Scientist: The surface this binder covers is a stretch of nonpolar helical side chains, with strands and loops alongside, on an acetyltransferase from Alphaproteobacteria.

The target sequence is: MSRSGTPVGEDERATPVLRLAVPGDAEAVRALIRLSTDVLLARVLPPEQVAASHLFMALDTQLLADGTYFAVEVDGVLAGCGGWSRRATNFGGDQSEGRNPRLLNPATEPARIRAMYTHPDFTRLGIGRMILKAGEDAARAEGFNTIQLHATMGGMPLYRACGFREIAHETASGVPIVHMMKDL

The starting design, a 65-residue minibinder, is: SAEFDFEGEDDIETLFEMIIALIEELEDLEDNGSPEEIAELWQRLQEMIDRLEELLRERQEEQSR

Backbone model:
């Protein structure tokens, strides 16, 4: 077995492939949300609080019905999901009390980035950037001039690298968040 | 800034998302970050965990029947 040389073409890893998530993907997306959140939360929370997260961190199936949610696959494995919305809801799933299904006016209101999740075995592959780019392109194609998100402090480096700017530092029921926007 | 008020379940959901984001940042920083940066993130994470426990306790009290 020779190790003299590593032709670039034969050393390529499987490339993440982004596609639109469809309603038939709902169970796979829910499983990814569960896997992603359980692995991370278990590092710092006791099992009962990890289990409690299942009530609050859930898929918003309107995003699948609207055709604004993406799936990212690596070798046929669902490695990431996330997307955007033309509706006023900023975050949350089907059971969230803060849902607002009103359609936004693209001329005057920003589109919304919606929750992204990455499979723990597929980190550092640029999946978050792929999803943001796809959401921005789709929102632009629908006539939106801006897009927004509400970030925790931990998410700020990704969003800054993708060209989002801070608009406001806000507090939501004692939880600090950063409202960020990007011109499309 | 527009007021942005989360009520009940949205506050808890947001807090879980913030905790996850901080865990991911700590994992990135623990290999290459300064002790001061790491300590600040751990302190922030503990504050969010404490707040989460408070909100979960309040919700359980509301659902005690």
């Amino acid at each position: 077995m020779s190790r003299s040389g590593t032709p670039v073409g034969e050393d390529e890893r499987a490339t993440p492939v982004l596609r639109l998530a469809v309603p038939g993907d709902a169970e796979a997306v829910r499983a990814l949300i569960r896997l992603s959140t359980d692995v991370l939360l278990a590092r710092v929370l006791p099992p009962e609080q990890v289990a409690a997260s299942h009530l609050f961190m859930a898929l918003d199936t309107q995003l699948l019905a609207d055709g604004t949610y993406f799936a990212v696959e690596v070798d046929g494995v669902l490695a990431g999901c996330g997307g955007w919305s033309r509706r006023a809801t900023n975050f949350g799933g089907d059971q969230s009390e803060g849902r607002n299904p009103r359609l936004l006016n693209p001329a005057t209101e920003p589109a919304r980035i919606r929750a992204m999740y990455t499979h723990p075995d597929f980190t550092r592959l640029g999946i978050g950037r792929m999803i943001l780019k796809a959401g921005e392109d789709a929102a632009r194609a629908e006539g939106f001039n801006t897009i927004q998100l509400h970030a925790t402090m931990g998410g700020m480096p990704l969003y800054r690298a993708c060209g989002f700017r801070e608009i406001a530092h806000e507090t939501a029921s004692g939880v600090p968040i950063v409202h960020m926007m990007k011109d499309l | 800034s527009a007021e942005f008020d989360f009520e009940g379940e949205d506050d808890i959901e947001t807090l879980f998302e913030m905790i996850i984001a901080l865990i991911e940042e700590l994992e990135d920083l623990e290999d290459n970050g300064s002790p001061e940066e790491i300590a600040e993130l751990w302190q922030r994470l503990q504050e969010m965990i404490d707040r989460l426990e408070e909100l979960l306790r309040e919700r359980q009290e509301e659902q005690s029947r």

How do they fit together?

Colleague: The binder's first helix lies across the target, flanked by its second helix and N-terminal loop. All structures and binding effects here are computed, not measured. Each trial is compared with the working design, the best so far.

Scientist: Take F16M with E25Q. In the binder's first helix, Phe16 rests against the target's Leu41, Leu45, Ala52, Ser53, Phe56 and Met57, while Glu25 grazes target Gly154. Is predicted binding worse or better?

Colleague: Far worse, with no reliable pose. Flexible methionine may fill that nonpolar hollow less well than a flat ring, though this trial cannot separate the replacements.

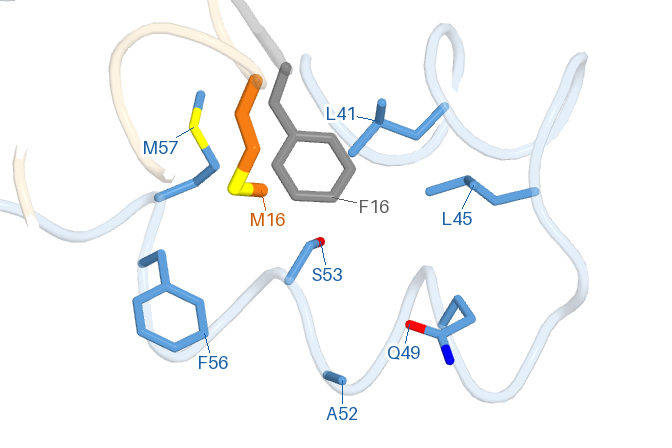
F16M is shown among target residues including Leu41, Leu45 and Phe56, with the old side chain gray, the new one orange and the target's residues blue. The close-ups each come from a single predicted structure, whose polar contacts are dashed; only those that persist from model to model count as bonds in the text.

Scientist: Binder Glu9, in the N-terminal loop, lies against target Phe56. E9G would impair predicted recognition. True?

Colleague: Not true; it stays steady. Glycine only brushes target Glu97 and Gly98, while binder Glu17 and Glu25 gain hydrogen bonds to the target's backbone. The original contact seems dispensable.

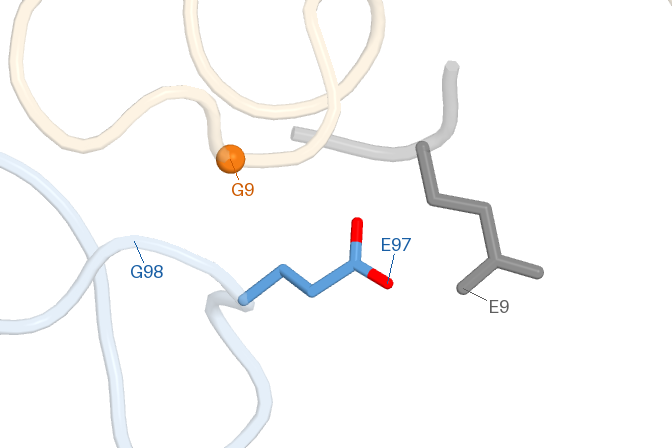
E9G appears near target Glu97 and Gly98, with the old binder laid onto the new pose.

Scientist: Next door, binder Asp10 touches target Phe91 and hydrogen-bonds to the backbone of target Gly98. Describe the change in predicted affinity from D10N.

Colleague: It holds steady. Asparagine keeps only a faint contact with Gly98, suggesting that neither the charge nor that hydrogen bond contributes much.

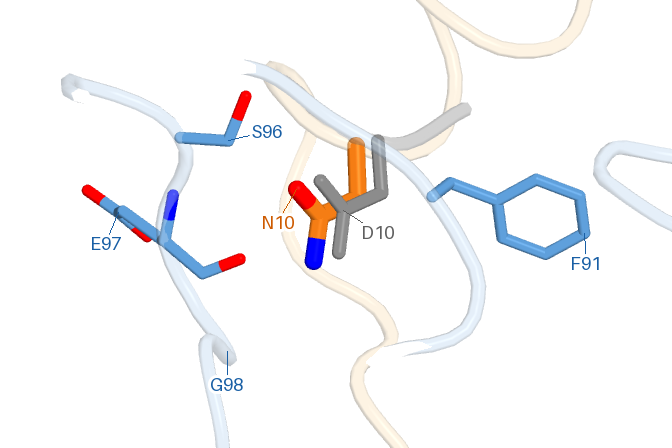
D10N is shown beside target Phe91, Ser96, Glu97 and Gly98.

Scientist: F16S changes the binder's ring in the hollow, and L56I changes a second-helix leucine touching target Gln49. Would the pair bind any differently from the working design?

Colleague: Yes, far more weakly in the prediction, and no convincing pose emerges. Small, polar serine plausibly leaves the hollow unfilled, but the isoleucine's share is unknown.

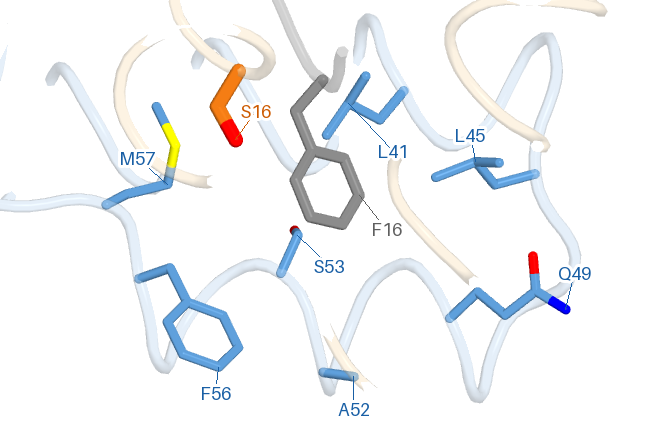
F16S is shown with target Leu41, Leu45, Ala52, Phe56 and their neighbors.

Scientist: Is F16A alone, at that same binder position between target Leu45 and Phe56, predicted to be an improvement?

Colleague: No, a large step backward, again without a dependable pose. This isolates the position. Alanine suits a helix, so the likely cause is the lost nonpolar packing.

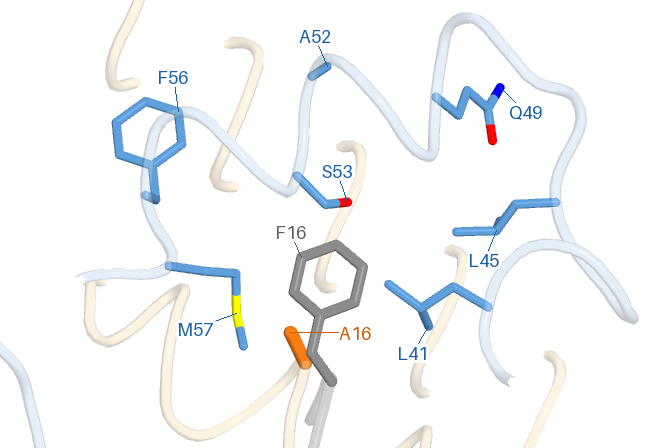
F16A is shown amid target Leu41, Leu45, Ser53, Phe56 and Met57.

Scientist: F16W puts a larger ring where binder Phe16 meets those target residues. Is predicted binding worse or better?

Colleague: Far worse, and the binder's placement is uncertain. Tryptophan is probably too bulky. Taken together, the variants suggest that the hollow needs phenylalanine's particular size and shape.

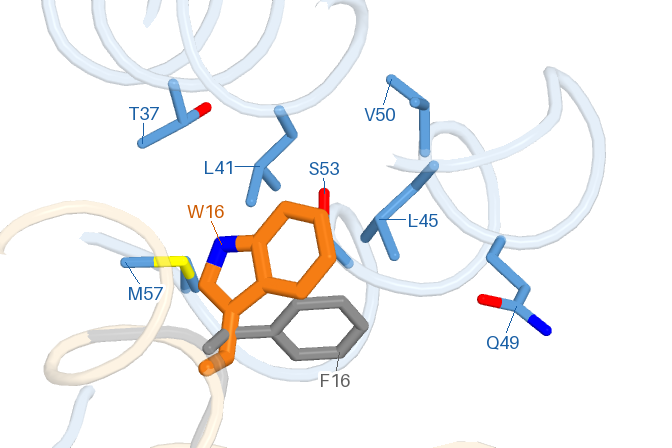
F16W appears near target Leu41, Leu45, Ser53 and Met57, with the variant laid onto the earlier design's pose.

Scientist: Back in the loop, E9S replaces the binder glutamate touching target Phe56. It would impair predicted recognition. True?

Colleague: Not true; recognition is about the same. Serine contacts target Phe56 and Glu97, and binder Arg51 gains packing against target Ser173. As with glycine, the long acidic side chain appears unnecessary. The starting design remains the working design.

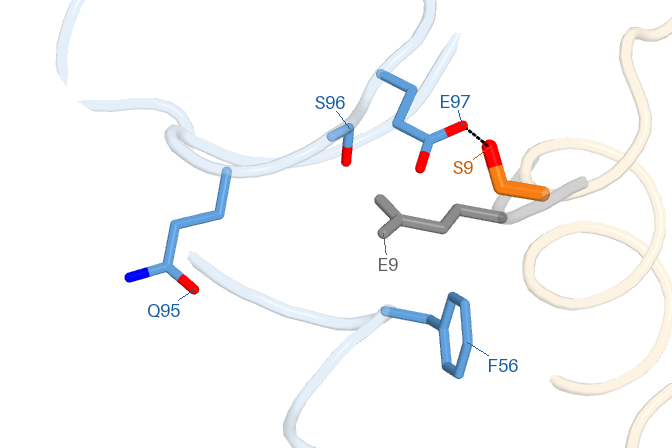
E9S is shown beside target Phe56, Gln95, Ser96 and Glu97.

Scientist: Binder Leu15, in the first helix, leans on target Val175. Describe what L15S does to predicted affinity.

Colleague: It rises, and L15S enters the working design. Serine makes no lasting contact with the target, so the contacts don't explain the gain. Perhaps removing bulk lets neighboring residues settle better.

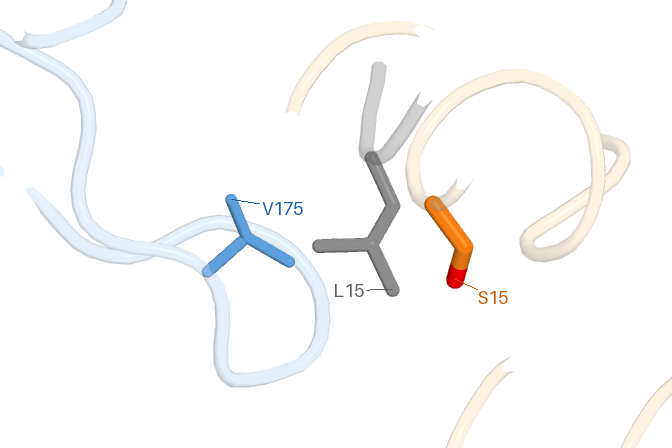
L15S is shown opposite target Val175.

Scientist: Now L22I with R44S. The binder's first-helix Leu22 has no consistent target contact, and its second-helix Arg44 skims target Met153 and Pro176. Would modelled binding differ?

Colleague: Yes, it is weaker. Isoleucine reaches target Thr152, while serine loses touch with the target. Both residues favor helices less than those they replace, which might matter, but neither can be singled out.

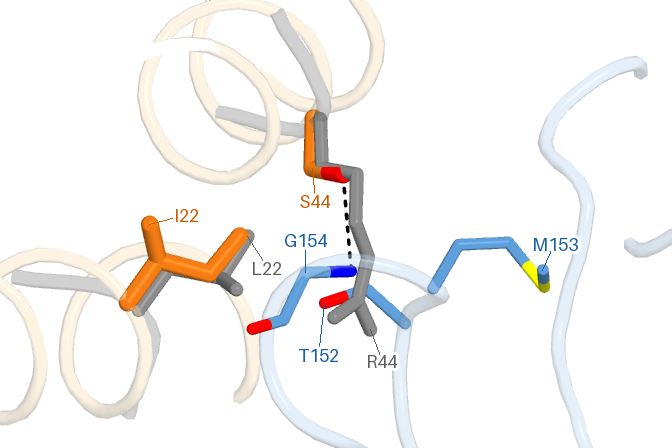
R44S and L22I appear with target Thr152, Met153 and Gly154, the old binder laid onto the new pose.

Scientist: Binder Glu17, in the first helix, now only just reaches target Met57. Is E17L predicted to improve on the working design?

Colleague: No, they are roughly equal. Leucine sits more snugly against Met57, a natural nonpolar partner, but that contact alone apparently adds little.

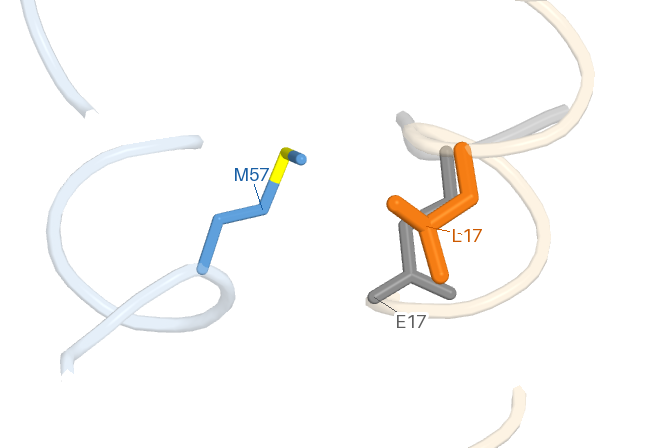
E17L is shown next to target Met57.

Scientist: In the working design, the binder's loop residue Glu9 brushes target Glu97. Is predicted binding worse or better with E9Q?

Colleague: Neither; it is essentially unchanged. Glutamine rests on target Phe91, while binder Asp11 loses its hydrogen bond to target Ser173 and binder Arg59 leaves target Phe56. Position 9 seems to change partners at little cost.

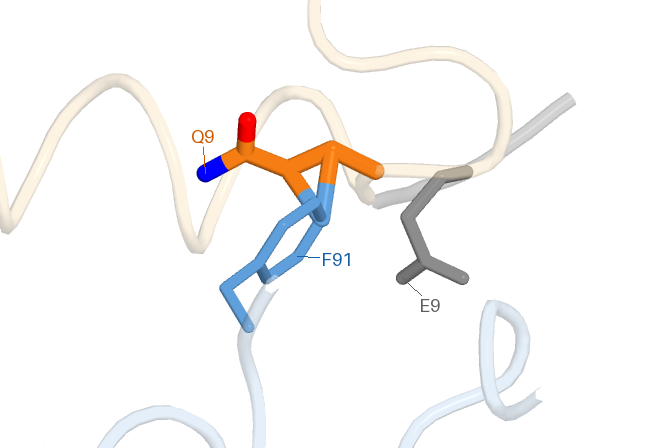
E9Q appears beside target Phe91, with the old binder laid onto the new pose.

Scientist: Binder Glu27, late in the first helix, forms a salt bridge with target Arg43. E27V would impair predicted recognition. True?

Colleague: Not true; it holds level. Valine hardly reaches Arg43. Elsewhere, binder Leu22 and Met48 gain contacts, while binder Asp11 and Met18 lose some. Those shifts may compensate, or the bridge may be worth little because water competes for the charges.

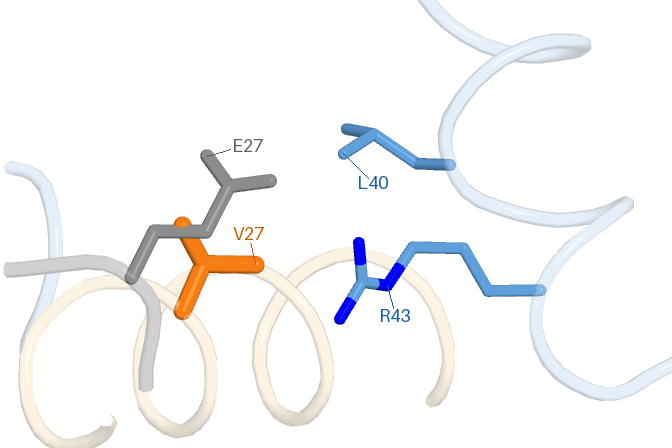
E27V is shown near target Leu40 and Arg43.

Scientist: Consider E17H with I23L, both in the binder's first helix. Glu17 grazes target Met57, and Ile23 contacts target Leu40, Arg43 and Val44. How does predicted affinity change?

Colleague: It rises, and both replacements are kept. Histidine lies against target Met57 and Phe91, and leucine against target Leu40, Leu41 and Val44. Binder Phe16 gives up target Leu41, among other shifts. Leucine may fit this nonpolar patch better, and histidine offers a ring for packing, but the credit belongs to the pair.

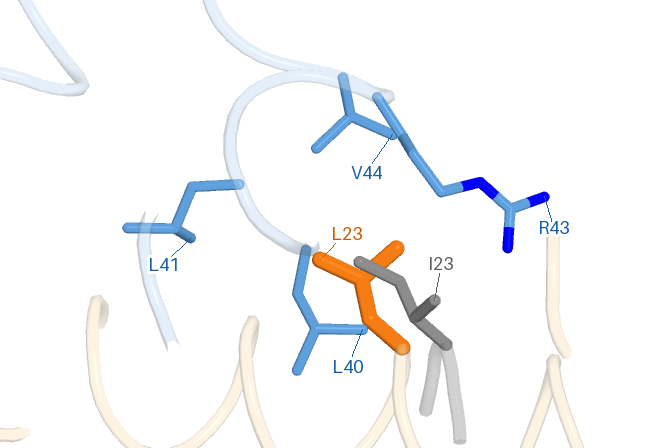
I23L is shown against target Leu40, Leu41, Arg43 and Val44.

Scientist: One helical turn from binder Phe16, Ile20 meets target Thr37, Leu41 and Met57. Would I20F make any difference to predicted binding?

Colleague: Essentially none, so isoleucine stays. The ring contacts target Thr37, Leu40, Met57 and Tyr117. Elsewhere, binder Glu25 gains a backbone partner in target Gly154, but binder Asp10 approaches the like-charged target Glu97. There seems to be room for a larger side chain, without net benefit.

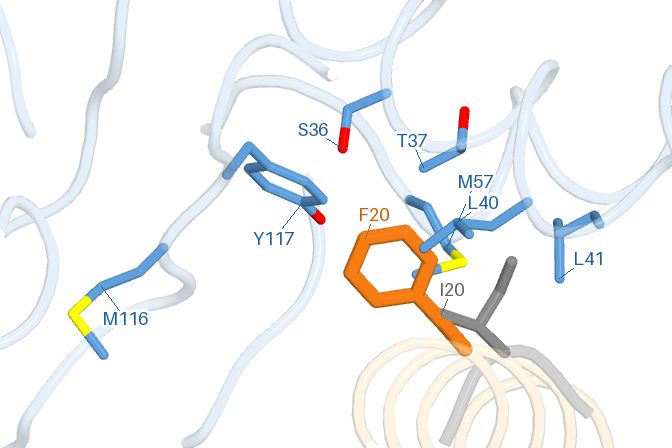
I20F is shown among target Thr37, Leu40, Leu41, Met57 and Tyr117.

Scientist: Take E13T with E27L, toward opposite ends of the first helix. Binder Glu13 touches target Phe56 and Phe91 and hydrogen-bonds to target Ser96. Binder Glu27 now just skims target Leu40 and Arg43. Is this a predicted improvement?

Colleague: No, a step backward. Threonine retains only Phe56, and leucine's contacts remain faint. The binder shifts, and its Glu30 loses a salt bridge to target Arg43. Since valine was tolerated at 27, the shorter reach at 13 is a plausible cause, but that earlier trial used another side chain and background.

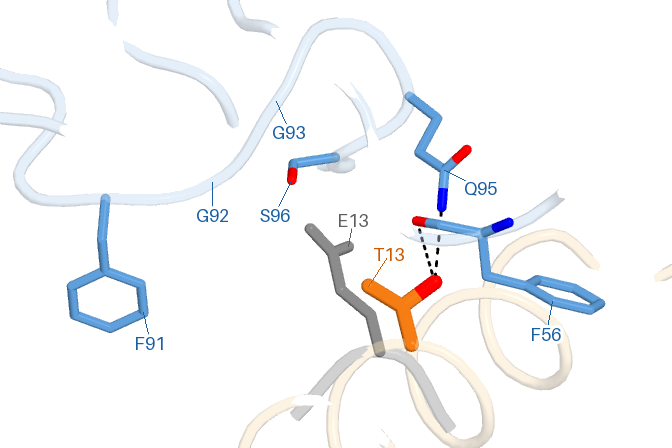
E13T is shown near target Phe56, Phe91, Gly92 and Ser96.

Scientist: Binder Met18, in the first helix, sits against target Val175 and Ile177. Is predicted binding worse or better with M18K?

Colleague: Better, and it joins the working design. Lysine contacts target Ser173 and Val175, with no salt bridge. The pose shifts, and the binder's N-terminus engages: Ser1 hydrogen-bonds to target Ala115 and Tyr159, and Ala2 pairs backbone to backbone with target His150. These bonds may outweigh the losses, which include binder Glu13's bond to target Ser96, Phe16's contact with target Met57 and His17's with target Phe91.

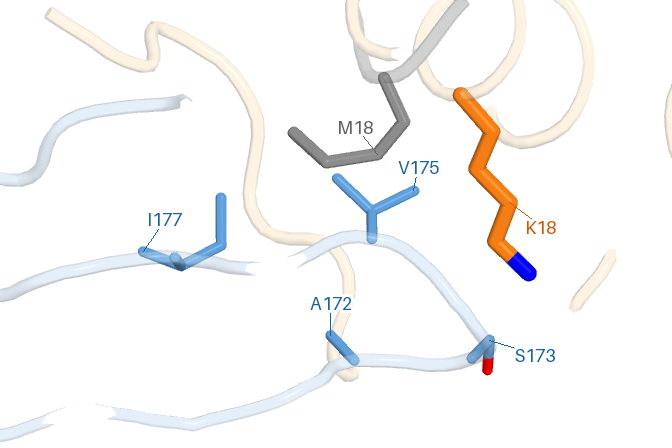
M18K is shown beside target Ala172, Ser173, Val175 and Ile177.

Scientist: Binder Ser1 bonds to the backbone of target Ala115 and, through its own backbone, to target Tyr159. S1K would impair predicted recognition. True?

Colleague: True, it is impaired. Lysine loses both bonds and only brushes target Met116, Tyr117, His150, Thr152 and Tyr159. Binder Glu3, His17 and Lys18 also lose interactions. A long, charged side chain probably cannot tuck in where serine does.

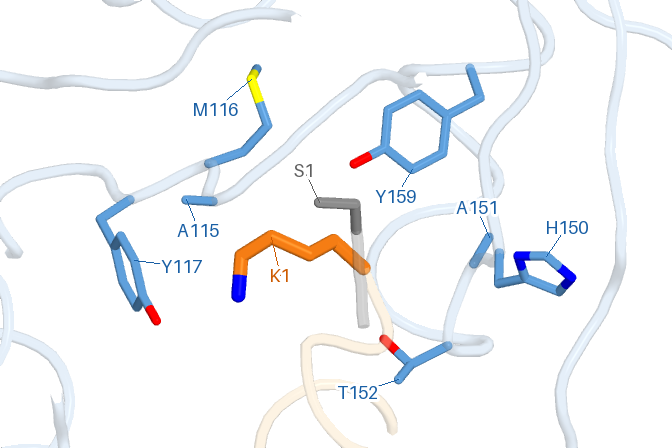
S1K is shown among target Ala115, Met116, Tyr117, His150 and Tyr159.

Scientist: Which design comes out best overall?

Colleague: The one carrying L15S, E17H, M18K and I23L. It is predicted to bind far better than the start, with a confidently modelled interface.

Its sequence is: SAEFDFEGEDDIETSFHKIIALLEELEDLEDNGSPEEIAELWQRLQEMIDRLEELLRERQEEQSR

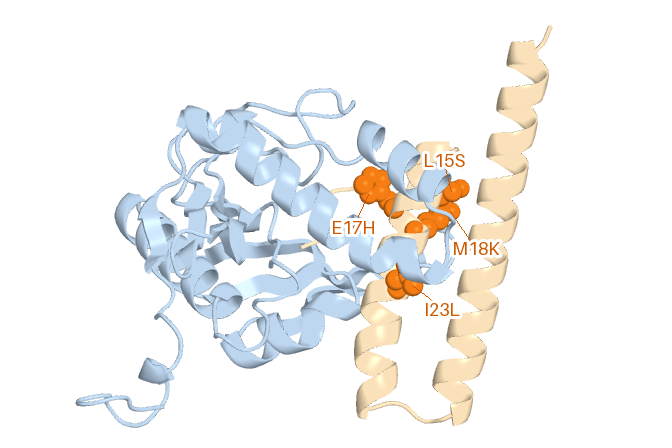
The whole final complex shows the target in pale blue and the binder in pale orange, with side chains that differ from the start as orange spheres.

Scientist: What does this target want from a binder?

Colleague: Above all, the predictions favor phenylalanine at binder position 16, against target Leu45, Ala52, Ser53 and Phe56. Around it, the binder's nonpolar Ile12, Ile19, Ile20, Leu23, Trp42, Ile49 and Leu52 cover the target's helices, though most of these go untested.

They also favor serine at binder position 15, lysine at 18, and histidine at 17 together with leucine at 23. At the N-terminus, they favor a small hydrogen-bonding serine, in a pose where binder Ala2 pairs with target His150 and binder Glu3 forms a salt bridge with target Arg114.

Binder positions 9, 10, 20 and 27 tolerate the single replacements tried, and an added nonpolar contact is no guarantee of a gain. The predictions argue against lysine at position 1, the pairs L22I with R44S and E13T with E27L, and most strongly against making Phe16 smaller or larger.